Designing a minibinder for a DUF1525 domain-containing protein

The target, a DUF1525 domain-containing protein from Pseudomonadaceae (possibly one domain of it): MNMNLIRNLCMALLIGVNTAHATNEPEVLLFTDRANEFIDNGGYPVIYLDEVLHLEEQLTQAISHFDLSEHMDAATVDAVRNQLSQVMDKQALMDAYAGLSLAWSLNITHVPAIVTRFPGERPLVSYGEYSVPESLGRVRN

The starting binder, 75 residues long: MERRFRRELFLLLNGGEPSGGSRRYLKLDDEEDEQDRQYYALVREFYDRFQNDPDISEDEVIEFFLMIQAVKLNQ

Computed backbone of the complex, before any changes:
């Protein structure tokens, strides 16, 4: 999921009520981690909150061969930065932090989480449900 | 910047597990914890800056990432 998609989902969920659009379809955001995959995401994009851990493991492993200490000289610091720059995916890291920031703004405390906002209503959060269509059926119907 | 960067790398490699075995990416339960507010504010600031400055360098992104991890670990 790229930064523009995450930004658009955030703006739509947080601001969509103010536009007063006449659709009956809810806005849906999905949060989870790889240990708690949705069985049926209903076709909605899934924001993985543990992506930062994955990217950190990649970066840590890429620099594990340097002799690192609190008092590294400038040449070693530069070499570490260069190595991290070679392996880091800038957009992926941005998307990971965007997902985390959004989840915290929505006060997500458990995963899997289904955030649903029906027109004219406050967002609703459902935890521990792995089928989005079944969850939406209970909330709406 | 170099001194702070080296300290951040040292903590990452020797100081702990940044959410390695737990769900630390979820909001903490203690709403009075000022360190959690600082971590949240830093993550939000990084996100906001990156959206508003698409020319931000990879070196700056690396530094923000490590600063965020250091705050999280050095609590």
């Amino acid at each position: 999921m790229n930064m523009n998609l995450i930004r658009n989902l955030c703006m739509a969920l947080l601001i969509g009520v103010n536009t007063a659009h006449a659709t009956n379809e809810p806005e849906v955001l999905l949060f989870t981690d790889r240990a708690n995959e949705f069985i049926d995401n209903g076709g909605y994009p899934v924001i993985y909150l543990d992506e930062v851990l994955h990217l950190e493991e990649q970066l840590t492993q890429a620099i594990s061969h340097f002799d690192l200490s609190e008092h590294m000289d400038a040449a070693t610091v530069d070499a570490v930065r260069n190595q991290l720059s070679q392996v880091m995916d800038k957009q992926a890291l941005m998307d990971a932090y965007a997902g985390l920031s959004l989840a915290w703004s929505l006060n997500i405390t458990h995963v899997p989480a289904i955030v649903t906002r029906f027109p004219g209503e406050r967002p609703l959060v459902s935890y521990g449900e792995y089928s989005v269509p079944e969850s939406l059926g209970r909330v709406r119907n | 910047m170099e001194r702070r960067f080296r300290r951040e790398l040292f903590l990452l490699l020797n100081g702990g597990e940044p959410s390695g075995g737990s769900r630390r990416y979820l909001k903490l339960d203690d709403e009075e914890d000022e360190q959690d507010r600082q971590y949240y504010a830093l993550v939000r600031e990084f996100y906001d800056r990156f959206q508003n400055d698409p020319d931000i360098s990879e070196d700056e992104v690396i530094e923000f990432f490590l600063m965020i991890q250091a705050v999280k670990l050095n609590q």

The site is largely helical. It combines nonpolar target residues, such as Leu84, Met88, Met94, Tyr97 and Trp104, with polar ones, such as Glu56, Arg81, Ser85 and Ser101. All structures here are models, and computation, not measurement, decides whether a substitution helps, harms or maintains binding. Each trial is compared with the baseline, the best design so far.

Trial 1. Q: What happens when binder Arg6 goes to Leu, Phe46 to Leu and Ile62 to Thr? A: Predicted binding is reduced, and no reliable pose emerges. In the baseline, Arg6 hydrogen-bonds to the target's Met72 backbone, Phe46 rests on target Met94 and Tyr97, and Ile62 on target Leu84, Ser85 and Met88. Smaller side chains may cover these patches poorly, but no single substitution can be blamed.

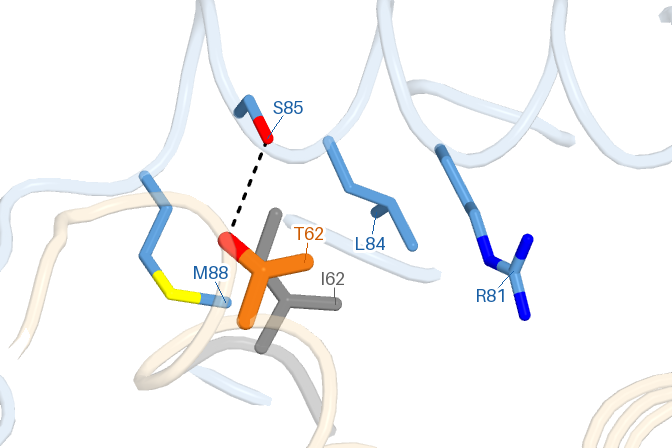
Ile62 to Thr, with the old side chain gray, the new one orange, and target Arg81, Leu84, Ser85 and Met88 blue. Here and below, any dashes link polar atoms that lie close in one sampled model; the text follows the consensus of the predictions, so the two can differ.

Trial 2. Q: What does Arg6 to Ala do in the binder's opening loop? A: Predicted binding is essentially unchanged. Alanine still touches target Met72 but gives up the hydrogen bond and the contact with Val77. Binder Arg23 also loses its salt bridge to target Asp33, so these interactions appear dispensable. The baseline stays.

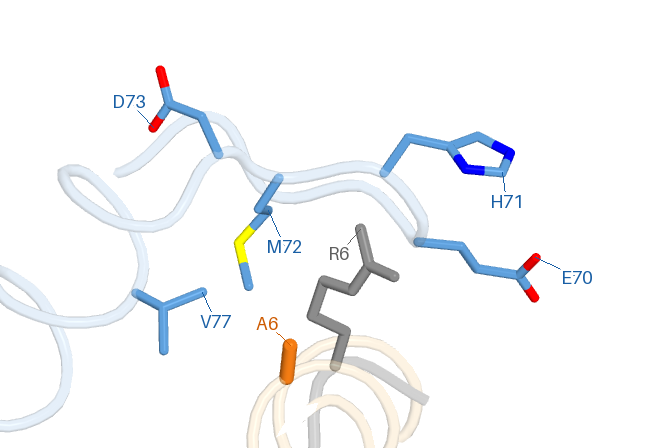
Arg6 to Ala beside target Met72 and Val77.

Trial 3. Q: How does Glu2 to Ile fare in the same loop? A: Predicted binding stays about level. Glutamate sits near the like charge of target Asp78, while isoleucine makes no lasting contact. Any repulsion was probably weak, and the substitution is not kept.

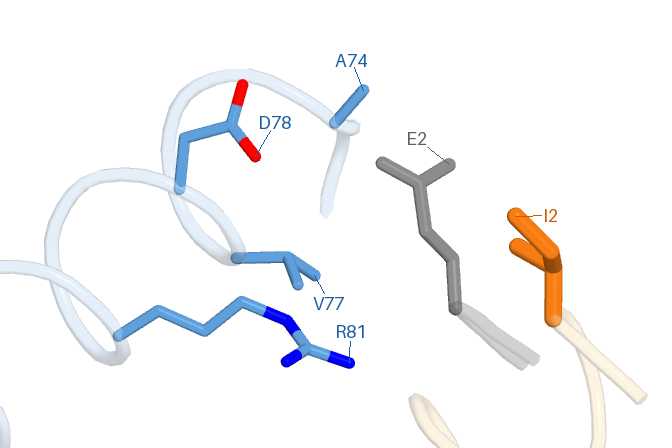
Glu2 to Ile near target Val77, Asp78 and Arg81.

Trial 4. Q: What follows from Leu26 to Gln in binder helix 1? A: Predicted binding is about the same. Leucine lies against target Thr109 and His110, whereas polar glutamine finds no stable partner. The pose moves, and binder Tyr25 stops packing against target Asp33, Leu49 and Asp50, at no evident cost. Leu26 stays.

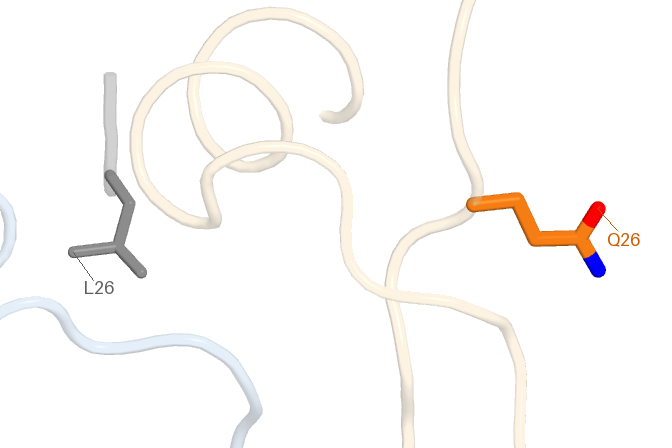
Leu26 to Gln, with the old binder overlaid on the new pose and no target residue near enough to draw.

Trial 5. Q: What is the effect of Pro18 to Lys in a binder loop? A: It leaves predicted binding much as it was. Neither residue consistently reaches the target, so the added charge has no apparent partner. The baseline stands.

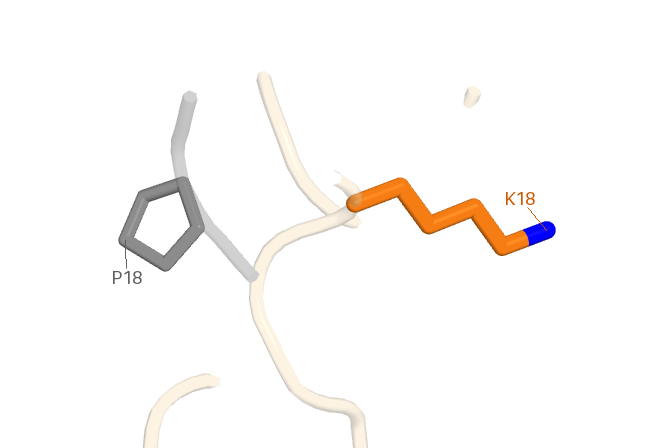
Pro18 to Lys, with the old binder overlaid on the new pose and no target residue within drawing range.

Trial 6. Q: What if binder Leu26 goes to Tyr, Tyr40 to Leu and Val61 to Tyr? A: The set is predicted to weaken binding and is dropped. In the baseline, Leu26 meets target Thr109 and His110, Tyr40 meets Trp104, and Val61 meets Met88 and Lys90. Tyrosine may crowd the space that valine fills, but the variant has no dependable pose and the three effects cannot be separated.

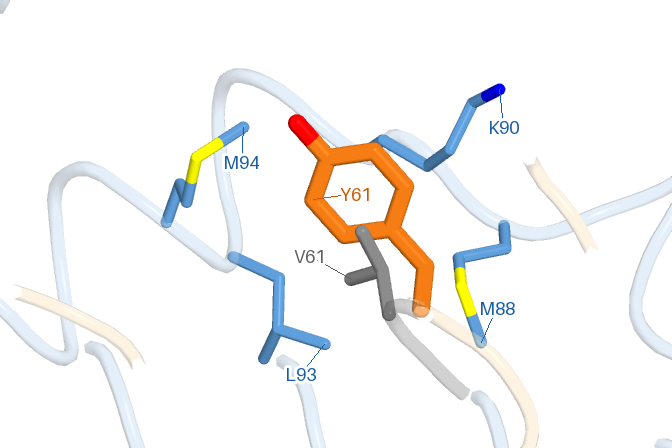
Val61 to Tyr among target Met88, Lys90, Leu93 and Met94.

Trial 7. Q: What does the binder charge reversal Arg7 to Glu bring? A: Predicted binding is effectively unchanged. The salt bridge to target Glu70 disappears, as does the one between binder Arg23 and target Asp33, while binder Lys27 gains contact with target Trp104. Surface salt bridges often add little because water competes for the charges, which may apply here. Arg7 is retained.

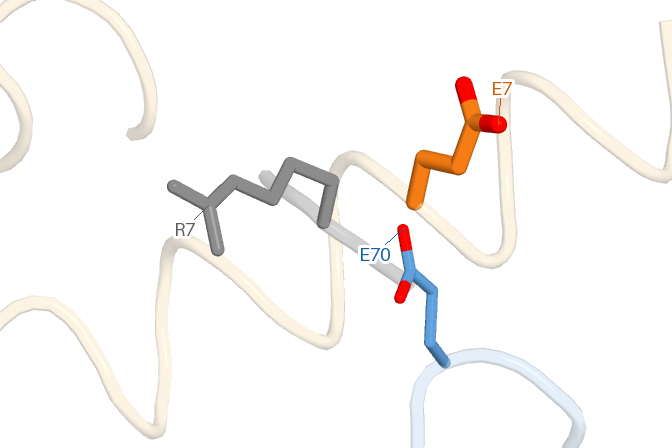
Arg7 to Glu beside target Glu70.

Trial 8. Q: How do binder Leu9 to Phe, Tyr25 to Val and Ile62 to Leu act together? A: They are predicted to diminish binding, and no trustworthy pose is found. Baseline Leu9 touches target Met72 and Val80, and Ile62 occupies the patch around target Leu84. Tyr25 hydrogen-bonds to target Asp33 and packs against Leu49 and Leu53, and valine has neither its hydroxyl nor its reach. The cause remains unresolved, and none is kept.

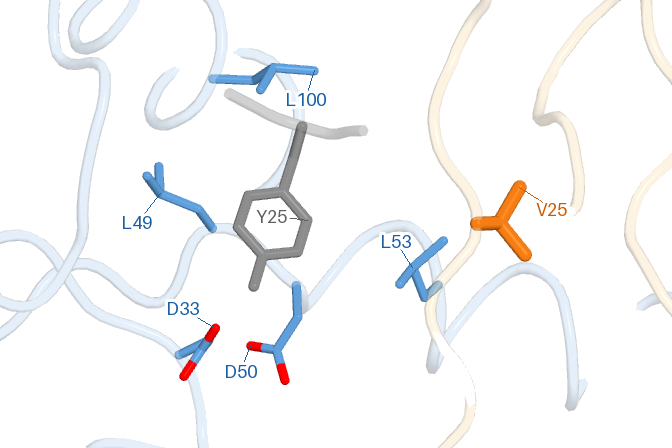
Tyr25 to Val, overlaid on the earlier pose, with target Asp33, Leu49, Asp50 and Leu53.

Trial 9. Q: What comes of Leu9 to Pro in the binder's opening loop? A: Predicted binding is improved, and this becomes the baseline. Residue 9 leaves target Met72 and Val80 for Val125 as the pose shifts. Binder Tyr39 now packs against target Glu56, Phe64 meets target Tyr97, and Gln69 hydrogen-bonds to target Thr60. Proline restricts the backbone, so the benefit may come from redirecting the loop and letting the helices settle differently.

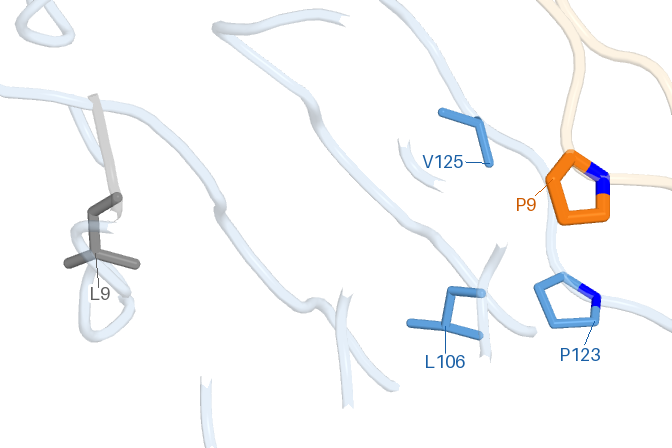
Leu9 to Pro, with the old binder overlaid on the new pose, near target Leu106, Pro123 and Val125.

Trial 10. Q: Where does binder Phe5 to Met lead? A: Predicted binding holds roughly steady. Phe5 began against target Val77 and Arg81 but has no persistent contact in the current pose, and methionine makes none either. The substitution is not adopted.

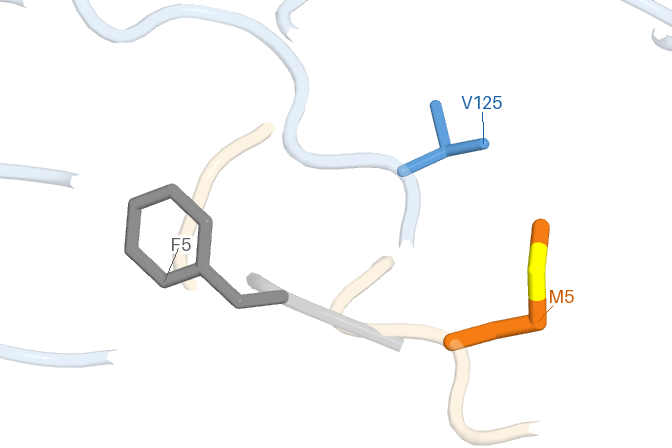
Phe5 to Met, with the old binder overlaid on the new pose, near target Val125.

Trial 11. Q: What does Ile62 to Tyr do in binder helix 3? A: Predicted binding is sharply reduced, so Ile62 stays. Tyrosine keeps the contacts with target Leu84, Ser85 and Met88, reaches Arg81 and hydrogen-bonds to the Ser85 backbone. However, the pose shifts. Binder Leu12 gains target Val125, but Tyr25, Val61 and Phe64 part from target Leu53, Met94 and Tyr97, respectively. The large ring probably wins local contacts at the expense of the wider fit.

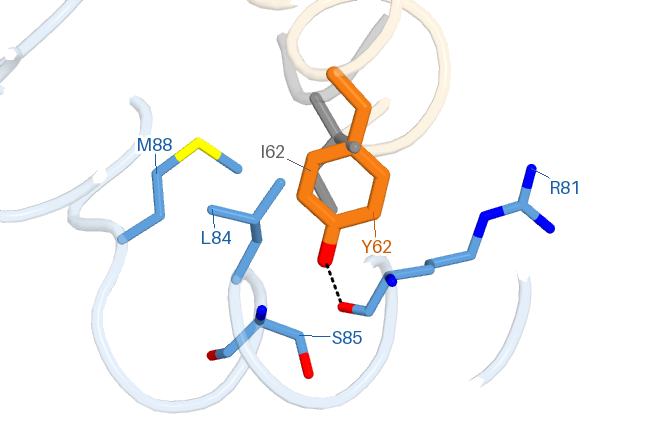
Ile62 to Tyr against target Arg81, Leu84, Ser85 and Met88.

Trial 12. Q: How does Phe50 to Met fare in binder helix 2? A: It is predicted to strengthen binding and is carried forward. Both residues pack against target Met94, so the contacts alone do not explain the gain. Flexible methionine may follow this nonpolar surface better than a rigid ring.

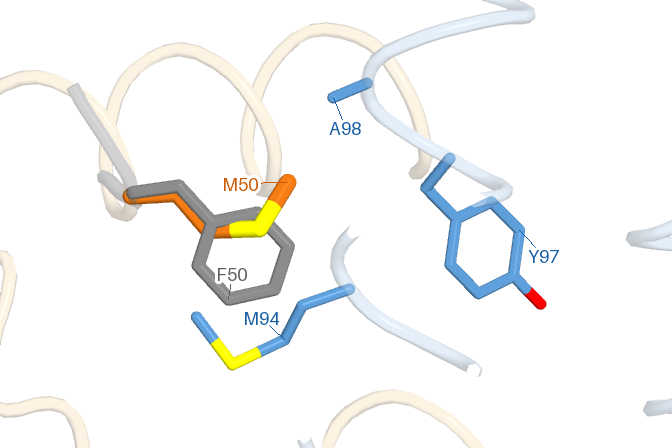
Phe50 to Met beside target Met94, Tyr97 and Ala98.

Trial 13. Q: What follows from Asn74 to Ser at the binder's tail? A: There is no appreciable change in predicted binding. Both small polar residues only graze target Glu70, and a new contact between binder Asn14 and target Gly128 brings no evident benefit. The baseline stays.

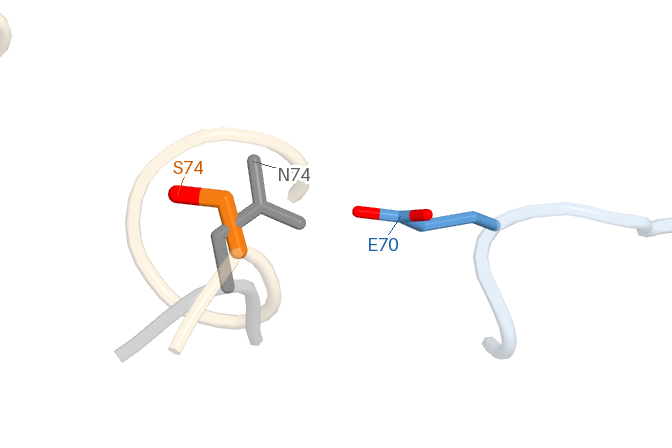
Asn74 to Ser near target Glu70.

Trial 14. Q: What is the effect of Tyr40 to Arg in binder helix 2? A: It is predicted to boost binding and joins the baseline. Like tyrosine, arginine lies against target Trp104, and binder Tyr25 gains contact with target Leu100. A positive charge over the tryptophan ring could add a cation–π attraction. The leucine tried earlier could not, though its own effect was never isolated.

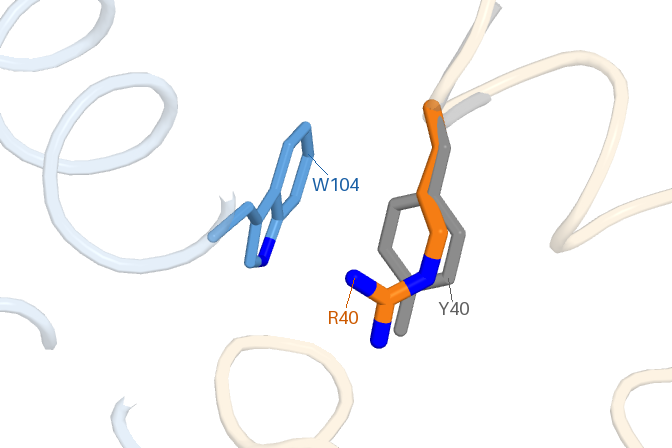
Tyr40 to Arg against target Trp104.

Trial 15. Q: What happens when binder Leu26 goes to Arg, Arg44 to Asp and Lys72 to Asn? A: Predicted binding is improved, and all three are kept. Residue 26 releases target Ile108, Thr109 and His110. Residue 44 trades packing on target Trp104 for a hydrogen bond to Ser101, and residue 72 loses its salt bridge to target Glu56, now just brushing it. In the shifted pose, binder Glu63 forms a salt bridge with target Arg81, while Tyr25 loses target Asp50, Leu100 and a backbone hydrogen bond with Trp104. The new polar pairs may outweigh the losses, but the credit belongs to the set.

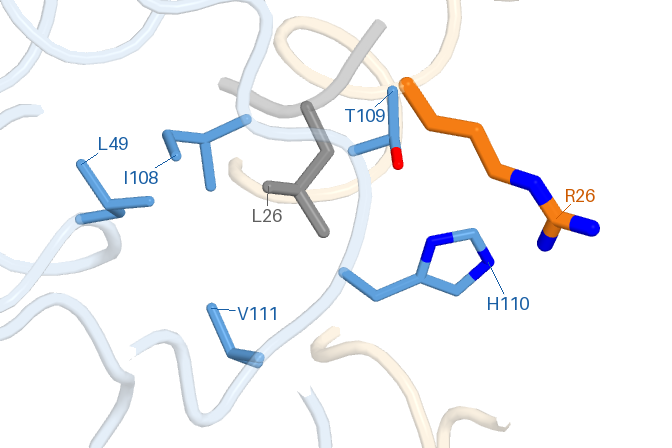
Leu26 to Arg near target Ile108, Thr109 and His110.

Trial 16. Q: What does Leu12 to Ser do in the binder's opening loop? A: Predicted binding is about unchanged, although the pose moves. Leucine only skims target Gly128, and serine only skims Asp33 and Asn36, so neither seems to anchor the loop. Leu12 stays.

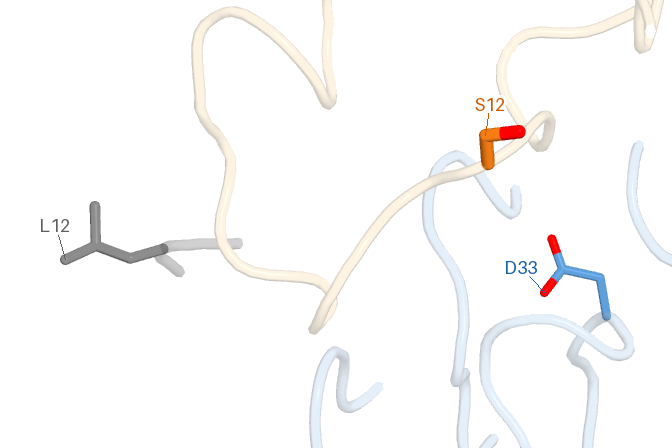
Leu12 to Ser, with the old binder overlaid on the new pose, near target Asp33.

The best design comes from trial 15 and carries Leu9 to Pro, Leu26 to Arg, Tyr40 to Arg, Arg44 to Asp, Phe50 to Met and Lys72 to Asn. Its predicted binding is greatly improved over the start, with a confidently modelled interface.

Its sequence: MERRFRREPFLLLNGGEPSGGSRRYRKLDDEEDEQDRQYRALVDEFYDRMQNDPDISEDEVIEFFLMIQAVNLNQ

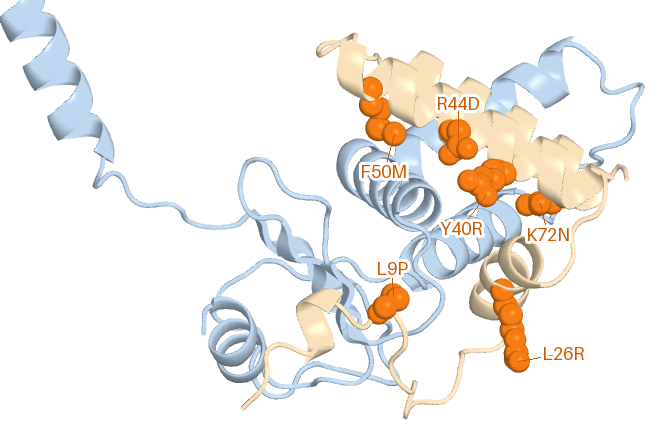
The final complex, with the target pale blue, the binder pale orange and side chains that differ from the start as orange spheres.

The predictions favor an interface carried by binder helices 2 and 3. On helix 2, nonpolar and aromatic Val43, Phe46, Tyr47 and flexible Met50 cover target Met94, Tyr97, Ala98 and Trp104, with Arg40 also against Trp104. On helix 3, compact Val61 and Ile62 and the larger Phe64, Phe65 and Leu66 cover target Leu59, Leu84, Met88, Met94 and Tyr97. Around this core, binder Tyr39, Asp44, Glu58 and Glu63 supply polar partners for target Glu56, Ser101, Ser85 and Arg81, respectively, though none was tested alone.

The predictions also favor proline at binder position 9, while the other loop positions tested singly make little difference. They argue against a bulky tyrosine at position 62, even with its extra hydrogen bond, and suggest caution about replacing several packing residues at once.